Target, a polymer-forming cytoskeletal protein from Fusobacterium: MAVFSRNDKATDTNFSGKEITNIASESEVKGDFKIAGNLQVDGKVSGKIYCNSEVVLSKTSVCDGSIIARKITVQGKYTGHLEADYIELIDNCVVSGEIISNRILMKEGVIFEGTSKHREAFLPDKNIILEIEKKK

Starting nanobody: EVQLVESGGGLVQAGGSLRLSCAASGFELLFGENYWYRQAPGKEREWVAAIDQFGKIYYADSVKGRFTISRDNSKNTVYLQMNSLKPEDTAVYYCNVRERWGSSDVNEYWGQGTQVTVSS

A model of the two together, with the target as the first chain:
């Protein structure tokens, strides 16, 4: 079982945003989710998840769609896109789809079917066209 | 509607300091990638500083050590503290925000810009 570690950074002055959101094992939710802090999923989630910290898809989880987070730990079943700086596949998890990350840890016994791609450096050092009007 | 309003530009002597602000409405900056760009007359726009979607901070080499980007989530405002200013820092400075749901699923917003002029 994975548990959240305390996300204490000496330079981060906004620790109130590091709460844990939990989706219980008997829950089924669908939609687009923006989470400020950590997310643990024990149940079923379908849709898009943006999390600015850590996501744990626990052993009982069954999720599909797209997840972006700083770190994603998968212990359950996942289908779709996973994008993070750091992705851990552990506890005999089953993942199908696309992984985009800087670093992947896969433990013995996990099943991954799909593609893995290195996450490009964040920096947008390409020119941006400013002439395009964006809003009324 | 998402709006970004820059302020804090002006005329300053070389070696001086300015602090730019970008106040956002219609979008929580905490959930986006936050950028400062600048464009000098006759030059292409260049990236200056960024806070990525996870709070990690980056600077262009030309400003590293002199500029500091920060964000105050309670005021939904991103800042650029500019110290040790040089005439070559003269430009219009733009706030840019990207709301990213995936590599190709991105909404982008721009402010109108604020002029910074550094006299020698």
């Amino acid at each position: 079982m994975a548990v959240f570690s305390r996300n204490d950074k000496a330079t981060d002055t906004n620790f109130s945003g590091k709460e844990i959101t939990n989706i219980a094992s008997e829950s089924e939710v669908k939609g687009d989710f923006k989470i400020a802090g950590n997310l643990q999923v024990d149940g079923k989630v379908s849709g898009k998840i943006y999390c600015n910290s850590e996501v744990v898809l626990s052993k009982t989880s069954v999720c599909d769609g797209s997840i972006i987070a700083r770190k994603i730990t998968v212990q359950g079943k996942y289908t779709g896109h996973l994008e993070a700086d750091y992705i851990e596949l552990i506890d005999n998890c089953v993942v199908s789809g696309e992984i985009i990350s800087n670093r992947i840890l896969m433990k013995e016994g996990v099943i991954f079917e799909g593609t893995s791609k290195h996450r490009e450096a964040f920096l947008p050092d390409k020119n941006i066209i400013l002439e395009i009007e964006k809003k009324k | 509607e998402v709006q970004l309003v820059e302020s804090g530009g002006g005329l300053v002597q070389a070696g001086g300091s300015l602090r730019l602000s970008c106040a956002a409405s219609g979008f929580e900056l905490l959930f986006g990638e936050n950028y400062w760009y600048r464009q000098a007359p006759g030059k292409e726009r260049e990236w200056v500083a960024a806070i990525d979607q996870f709070g990690k901070i980056y600077y262009a080499d030309s400003v590293k050590g002199r500029f500091t980007i920060s964000r105050d989530n309670s005021k939904n405002t991103v800042y650029l503290q500019m110290n040790s200013l040089k005439p070559e820092d003269t430009a219009v400075y733009y706030c840019n925000v990207r709301e990213r749901w995936g590599s190709s699923d991105v909404n982008e917003y721009w402010g109108q810009g604020t002029q910074v002029t550094v006299s020698s």

The site spanned the target's strands, including K34, K48, Y50, I68 and E83, their neighboring loops, and a stretch from R119 through F122 to a helix at I128. Both chains are numbered sequentially, without an antibody numbering scheme. Each step edited the reference, meaning the best design so far. All structures and binding changes here were computed, not measured at the bench.

## Step 1: F31W + F54M + W101A + Y109F

In the nanobody, F31 packed on target K34, A36 and Y50, F54 on the patch around I68 and R70, and W101 on D32–K34, K48 and Y50. Y109 only grazed target K134. Predicted affinity fell sharply, and no reliable pose emerged. Stripping W101 to alanine is a plausible cause, though the edits cannot be separated.

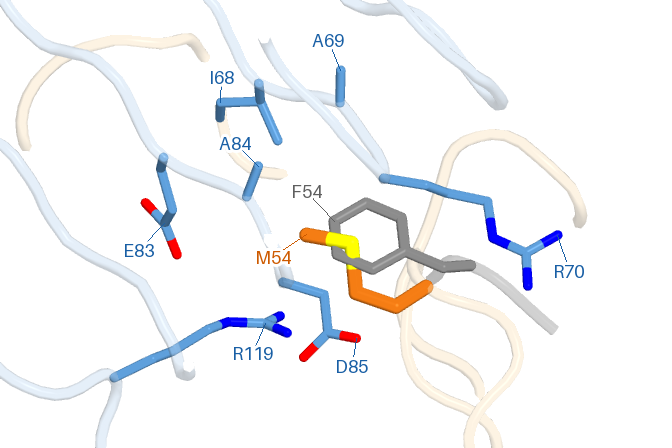
F54M beside target I68, A69, R70, D85 and R119, with the old side chain gray, the new one orange and the target blue. Dashes in these pictures mark polar contacts in a single prediction; the text follows the consensus of the predictions, so the two can differ.

## Step 2: Y35N + F54T

Y35 in CDR1 rested on target F122 and P124, while F54 in CDR2 covered I68–R70. The variant was predicted to bind far more weakly and could not be placed confidently. Small polar side chains probably could not replace the surface these rings buried.

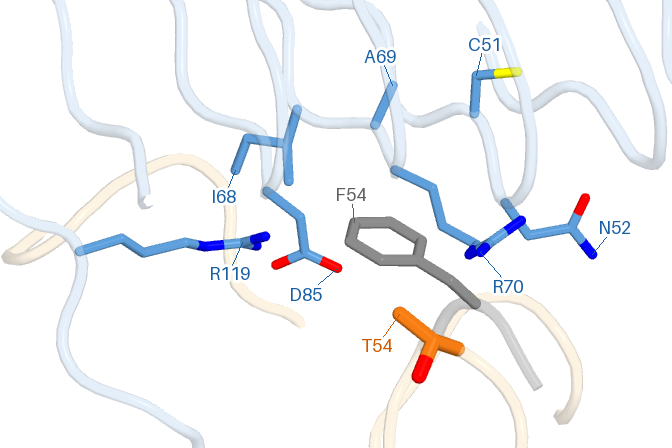
F54T with target N52, I68, A69, R70 and R119.

## Step 3: S103F + D105Y

In CDR3, S103 hydrogen-bonded to target E83, and D105 formed a salt bridge with K48. Predicted binding was much weaker, with no trustworthy pose. The aromatic replacements probably served these charged partners poorly.

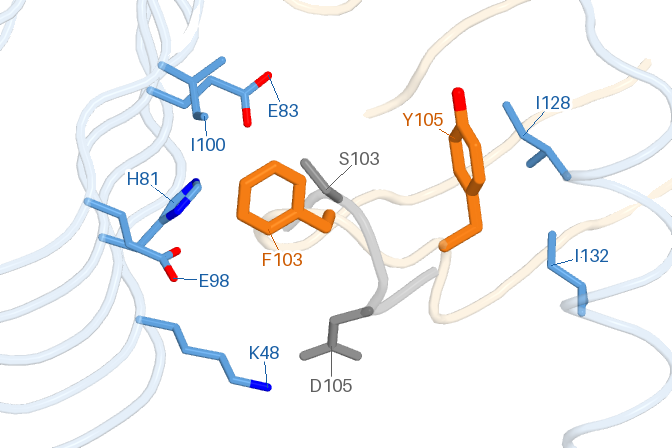
S103F + D105Y near target K48, E83 and I100.

## Step 4: D52L + Y58W + E99M + W101E

D52 and Y58 lay against target F122, E99 paired with K34, and W101 covered the strands around Y50. Predicted affinity decreased. In a shifted pose, L52 had no steady partner, W58 met target L123, and M99 and E101 gathered on K48. E101 made a salt bridge there, seemingly too little to replace the lost contacts.

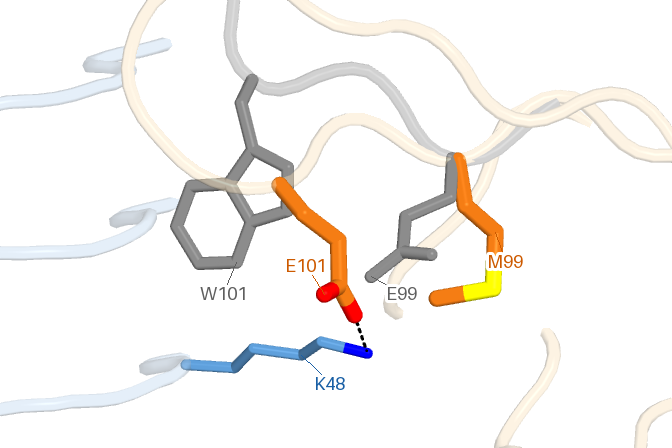
W101E + E99M at target K48, with the old binder laid onto the new pose.

## Step 5: L30Q + G102S + S103R + E108D

S103 held its hydrogen bond to target E83. The others touched the target lightly: L30 near Y50, G102 near I68 and E108 near I128. This set was predicted to bind more tightly and became the reference.

R103 packed on target I100, despite the like charge of K117 nearby. The unedited R100 gained a salt bridge to target E83, and W101 reached I49. A better-seated CDR3 may explain the gain, but no single edit can claim it.

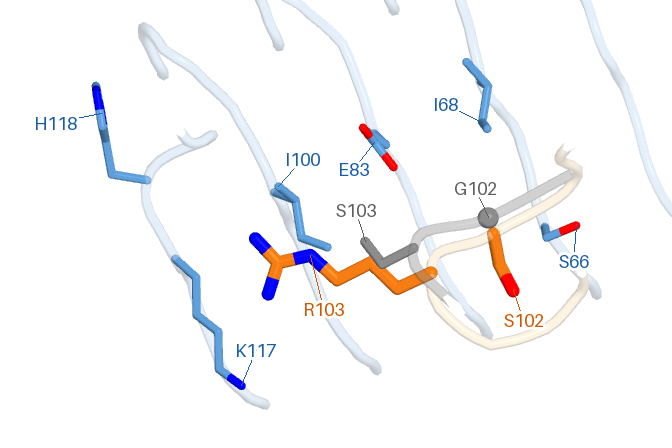
S103R + G102S among target I68, E83, I100 and K117.

## Step 6: A50I + F54D + W101E + R103Y

A50 had no steady contact, F54 packed on target I68–R70, W101 lay across the strands, and R103 touched I100. The edits were predicted to destabilize the complex severely, leaving the pose uncertain. Burying acids in place of broad rings was probably costly.

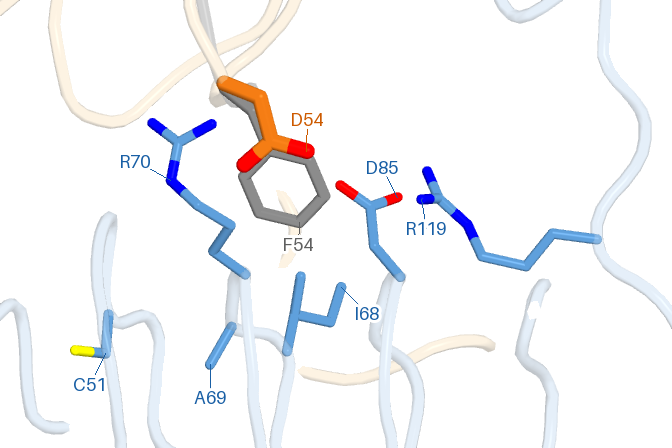
F54D near target I68, R70, D85 and R119, with the variant laid onto the earlier pose.

## Step 7: D52E + V106I

Neither D52 in CDR2 nor V106 in CDR3 touched the target consistently in the reference. Predicted affinity increased greatly, and both edits were carried forward.

The pose shifted. E52 formed a salt bridge with target R119 and a hydrogen bond to the F122 backbone, while I106 packed on F122. Framework W47 also gained a hydrogen bond to the target's P124 backbone. Each edit added one carbon, perhaps just enough reach to engage this loop.

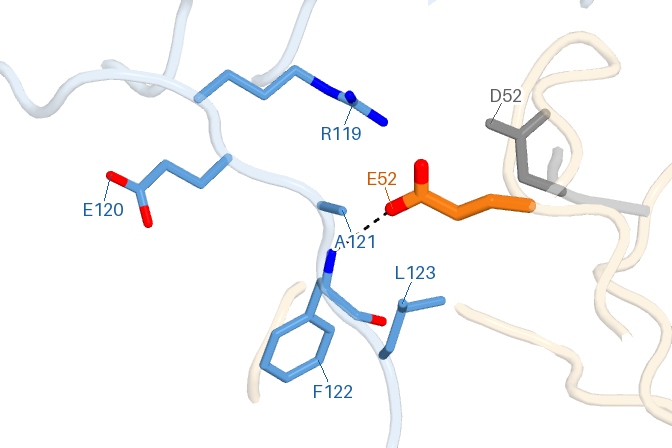
D52E alongside target R119, A121 and F122.

## Step 8: F27W + S102Y

F27 brushed target K34, and S102 brushed S66 and I68. Predicted binding became far weaker. W27 packed on K34 and Y102 hydrogen-bonded to target H81, but the nanobody's R98, W101 and R103 lost polar contacts. The bulky tyrosine may have unseated CDR3.

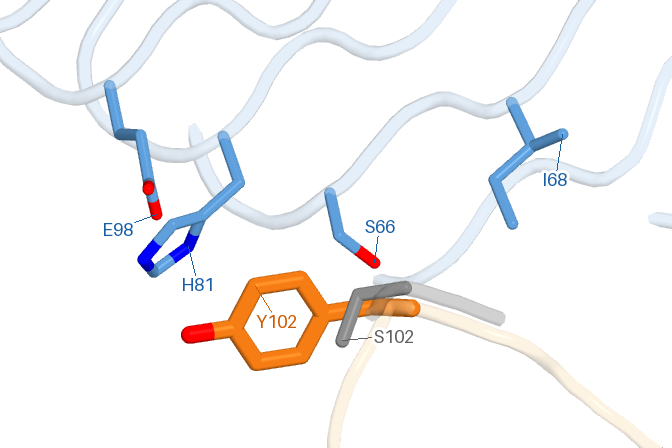
S102Y with target S66, I68 and H81.

## Step 9: F27N + F31R

F27 sat at the edge of target K34, whereas F31 packed on K34–A36, Y50 and N52. Predicted affinity was much lower. N27 found no steady partner, R31 scarcely met the target, and Q30 lost its backbone hydrogen bond to N52. Arginine probably fitted poorly on a ring-shaped footprint beside a lysine.

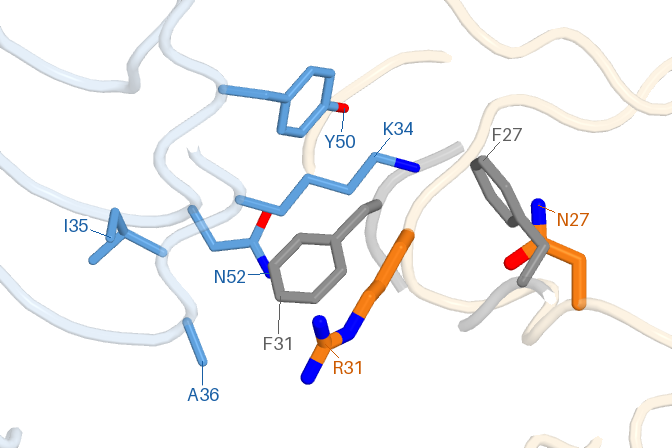
F31R + F27N facing target K34, A36, Y50 and N52.

## Step 10: K56R + W101I

K56 in CDR2 paired with target D85. W101 spanned D32–K34 and K48–Y50, with a backbone hydrogen bond to S66. The pair was predicted to bind far more weakly. R56 kept the salt bridge, but I101 touched only K48 and the pose moved. Hydrophobicity alone apparently could not substitute for tryptophan's broad face.

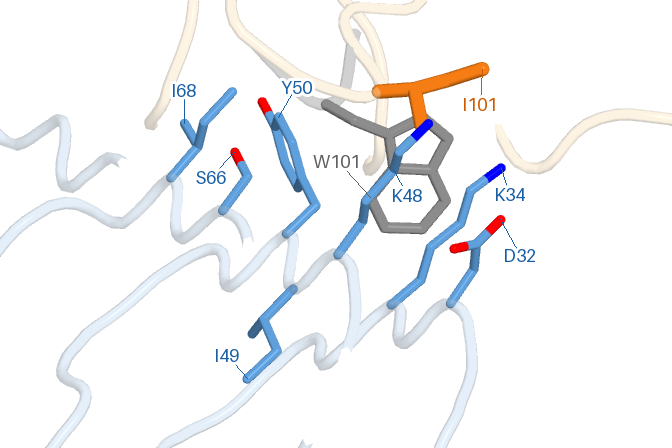
W101I over target K34, K48, Y50 and S66.

## Step 11: R100Y + W101E

The nanobody's R100 paired with target E83 and packed on I68 and F122, next to W101 on the strands. Predicted affinity dropped steeply, and no dependable pose remained. Losing a salt bridge and broad packing together likely left CDR3 with little grip.

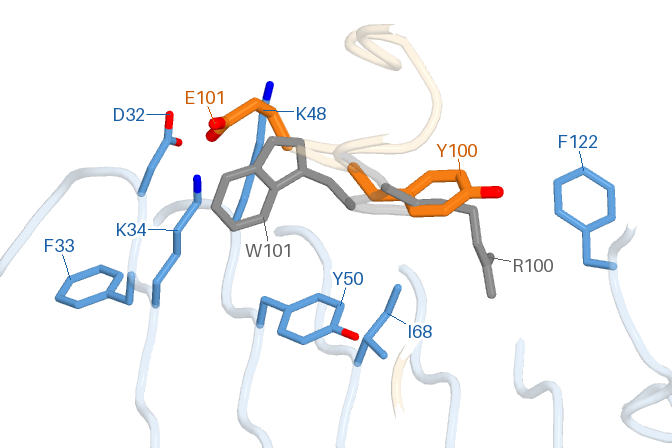
W101E + R100Y near target K34, Y50, I68 and F122, with the variant laid onto the earlier pose.

## Step 12: N34L + E52R + K56R + N107K

The nanobody's N34 and N107 had no steady contacts. E52 paired with target R119, and K56 with D85. Predicted binding was essentially unchanged, so the reference stayed. R52 gave up the salt bridge but packed on target F122, as did Y35, W47 and Y58. That packing may have compensated, suggesting the E52 bridge was replaceable.

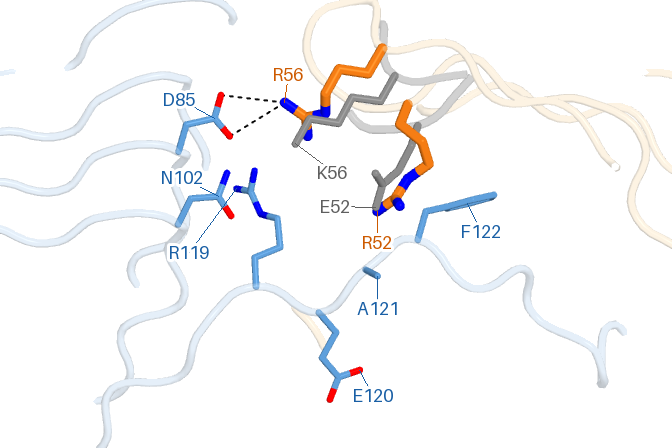
E52R + K56R with target D85, R119 and F122.

## Step 13: F31D + E33M

F31 covered the patch around target A36 and Y50, while E33 just reached F122. These edits were predicted to destabilize the complex heavily, and the pose was unresolved. A short acid probably could not supply the ring's packing, even with target K34 nearby.

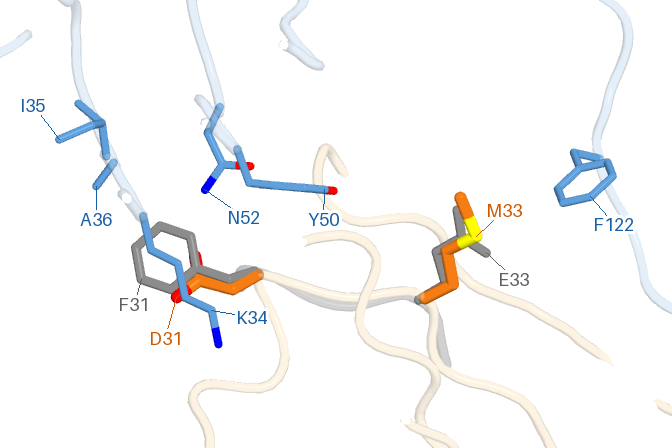
F31D + E33M near target K34, Y50 and F122, with the variant laid onto the earlier pose.

## Step 14: F31I + R100N

F31 packed around target Y50, and R100 formed a salt bridge to E83. Predicted affinity decreased greatly, without a credible pose. Isoleucine lacks a flat face and asparagine lacks charge and reach, so either could have been responsible.

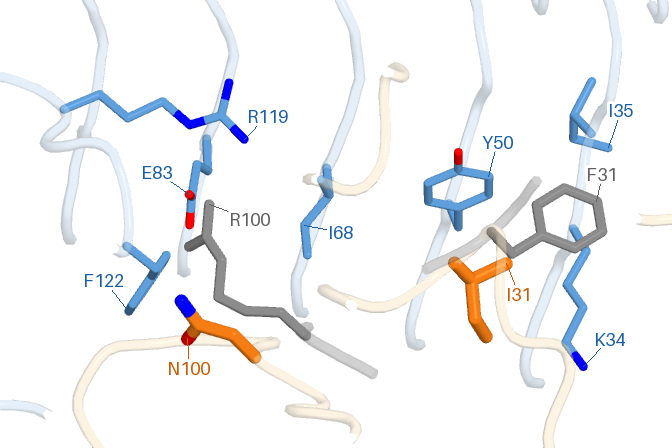
F31I + R100N with target K34, Y50, E83 and F122.

## Step 15: R100Y + R103L

Both arginines paired with target E83 and packed on F122, and R103 also hydrogen-bonded to the E120 backbone. Predicted binding was weaker. In a shifted pose, Y100 hydrogen-bonded to E83 and L103 still packed on target I100. These neutral contacts seem to have only partly replaced the salt bridges.

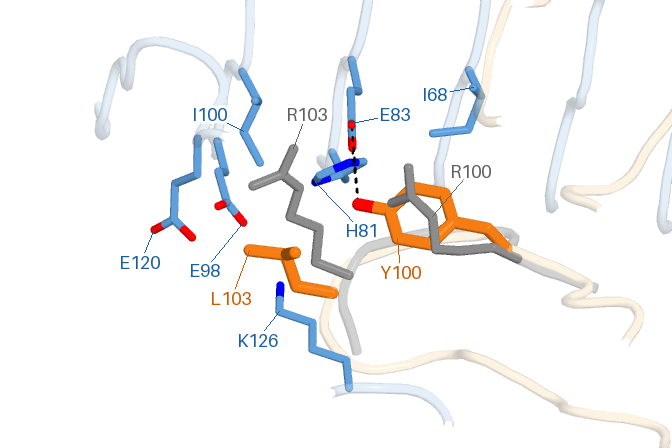
R100Y + R103L around target I68, E83 and I100.

## Step 16: E28D + K56R

E28 in CDR1 had no steady partner, while K56 paired with target D85 close to R119. Predicted affinity increased, making this the reference.

D28 made no lasting contact. R56 kept the bridge and added packing on R119, plausible because flat guanidinium groups can stack despite their like charge. Still, K56R was never tried alone, and its earlier appearances with other edits brought no gain.

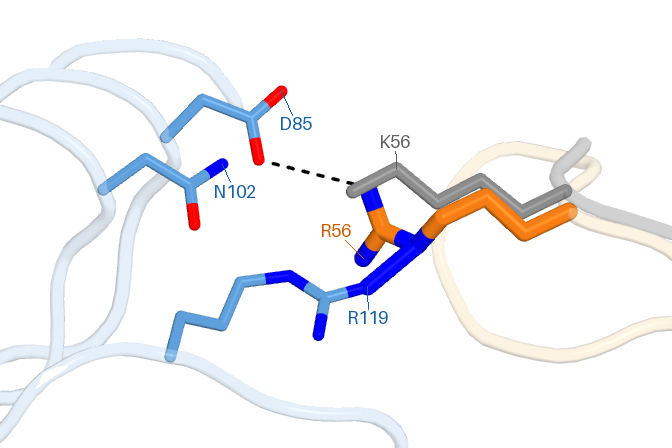
K56R with target D85 and R119.

## Step 17: F27L + F31D + R103K + S104H

F27 grazed target K34, F31 packed around Y50, R103 engaged E83, I100, E120 and F122, and S104 had no steady contact. The variant was predicted to bind much more weakly. The pose moved, D31 touched only K34, and K103 sat near the like charge of target K117 without bridging to E83. Keeping the charge apparently did not preserve arginine's role, though losing F31 may also explain the drop.

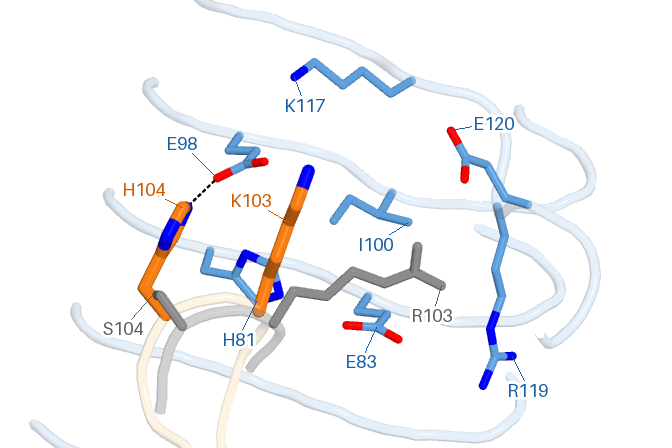
R103K + S104H near target E83, E98, I100 and K117.

## What the target wants

The best design came from step 16 and carried E28D + L30Q + D52E + K56R + G102S + S103R + V106I + E108D. Its predicted affinity was far higher than at the start, with a confidently modelled interface.

Final nanobody: EVQLVESGGGLVQAGGSLRLSCAASGFDLQFGENYWYRQAPGKEREWVAAIEQFGRIYYADSVKGRFTISRDNSKNTVYLQMNSLKPEDTAVYYCNVRERWSRSDINDYWGQGTQVTVSS

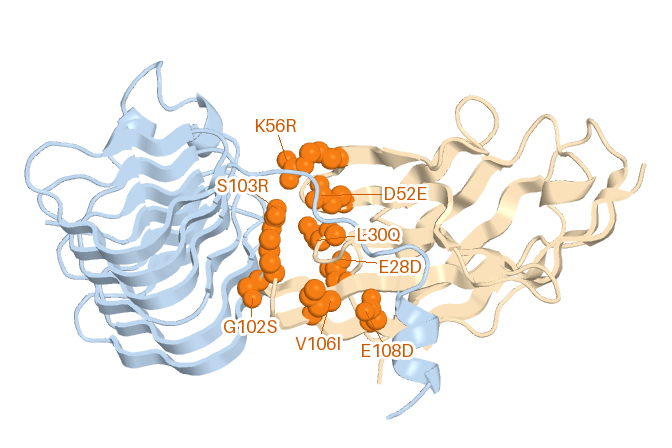
The final complex, with the target pale blue, the nanobody pale orange and the changed side chains as orange spheres.

The predictions favor an aromatic core of F31, F54 and W101 on the target's surface around K34, Y50 and I68. Every variant that replaced one of them had lower predicted affinity, though always alongside other edits.

Around that core, they favor complementary charges: nanobody R100 and R103 at target E83, R56 at D85, E99 at K34 and D105 at K48. The target's R119–P124 loop suits packing from Y35, W47, Y58 and I106, with a long side chain such as glutamate at position 52.

They argue against shrinking or charging the core rings, neutralizing the CDR3 arginines, or putting a bulky residue at nanobody position 102. New contacts did not help when established ones were lost to make them.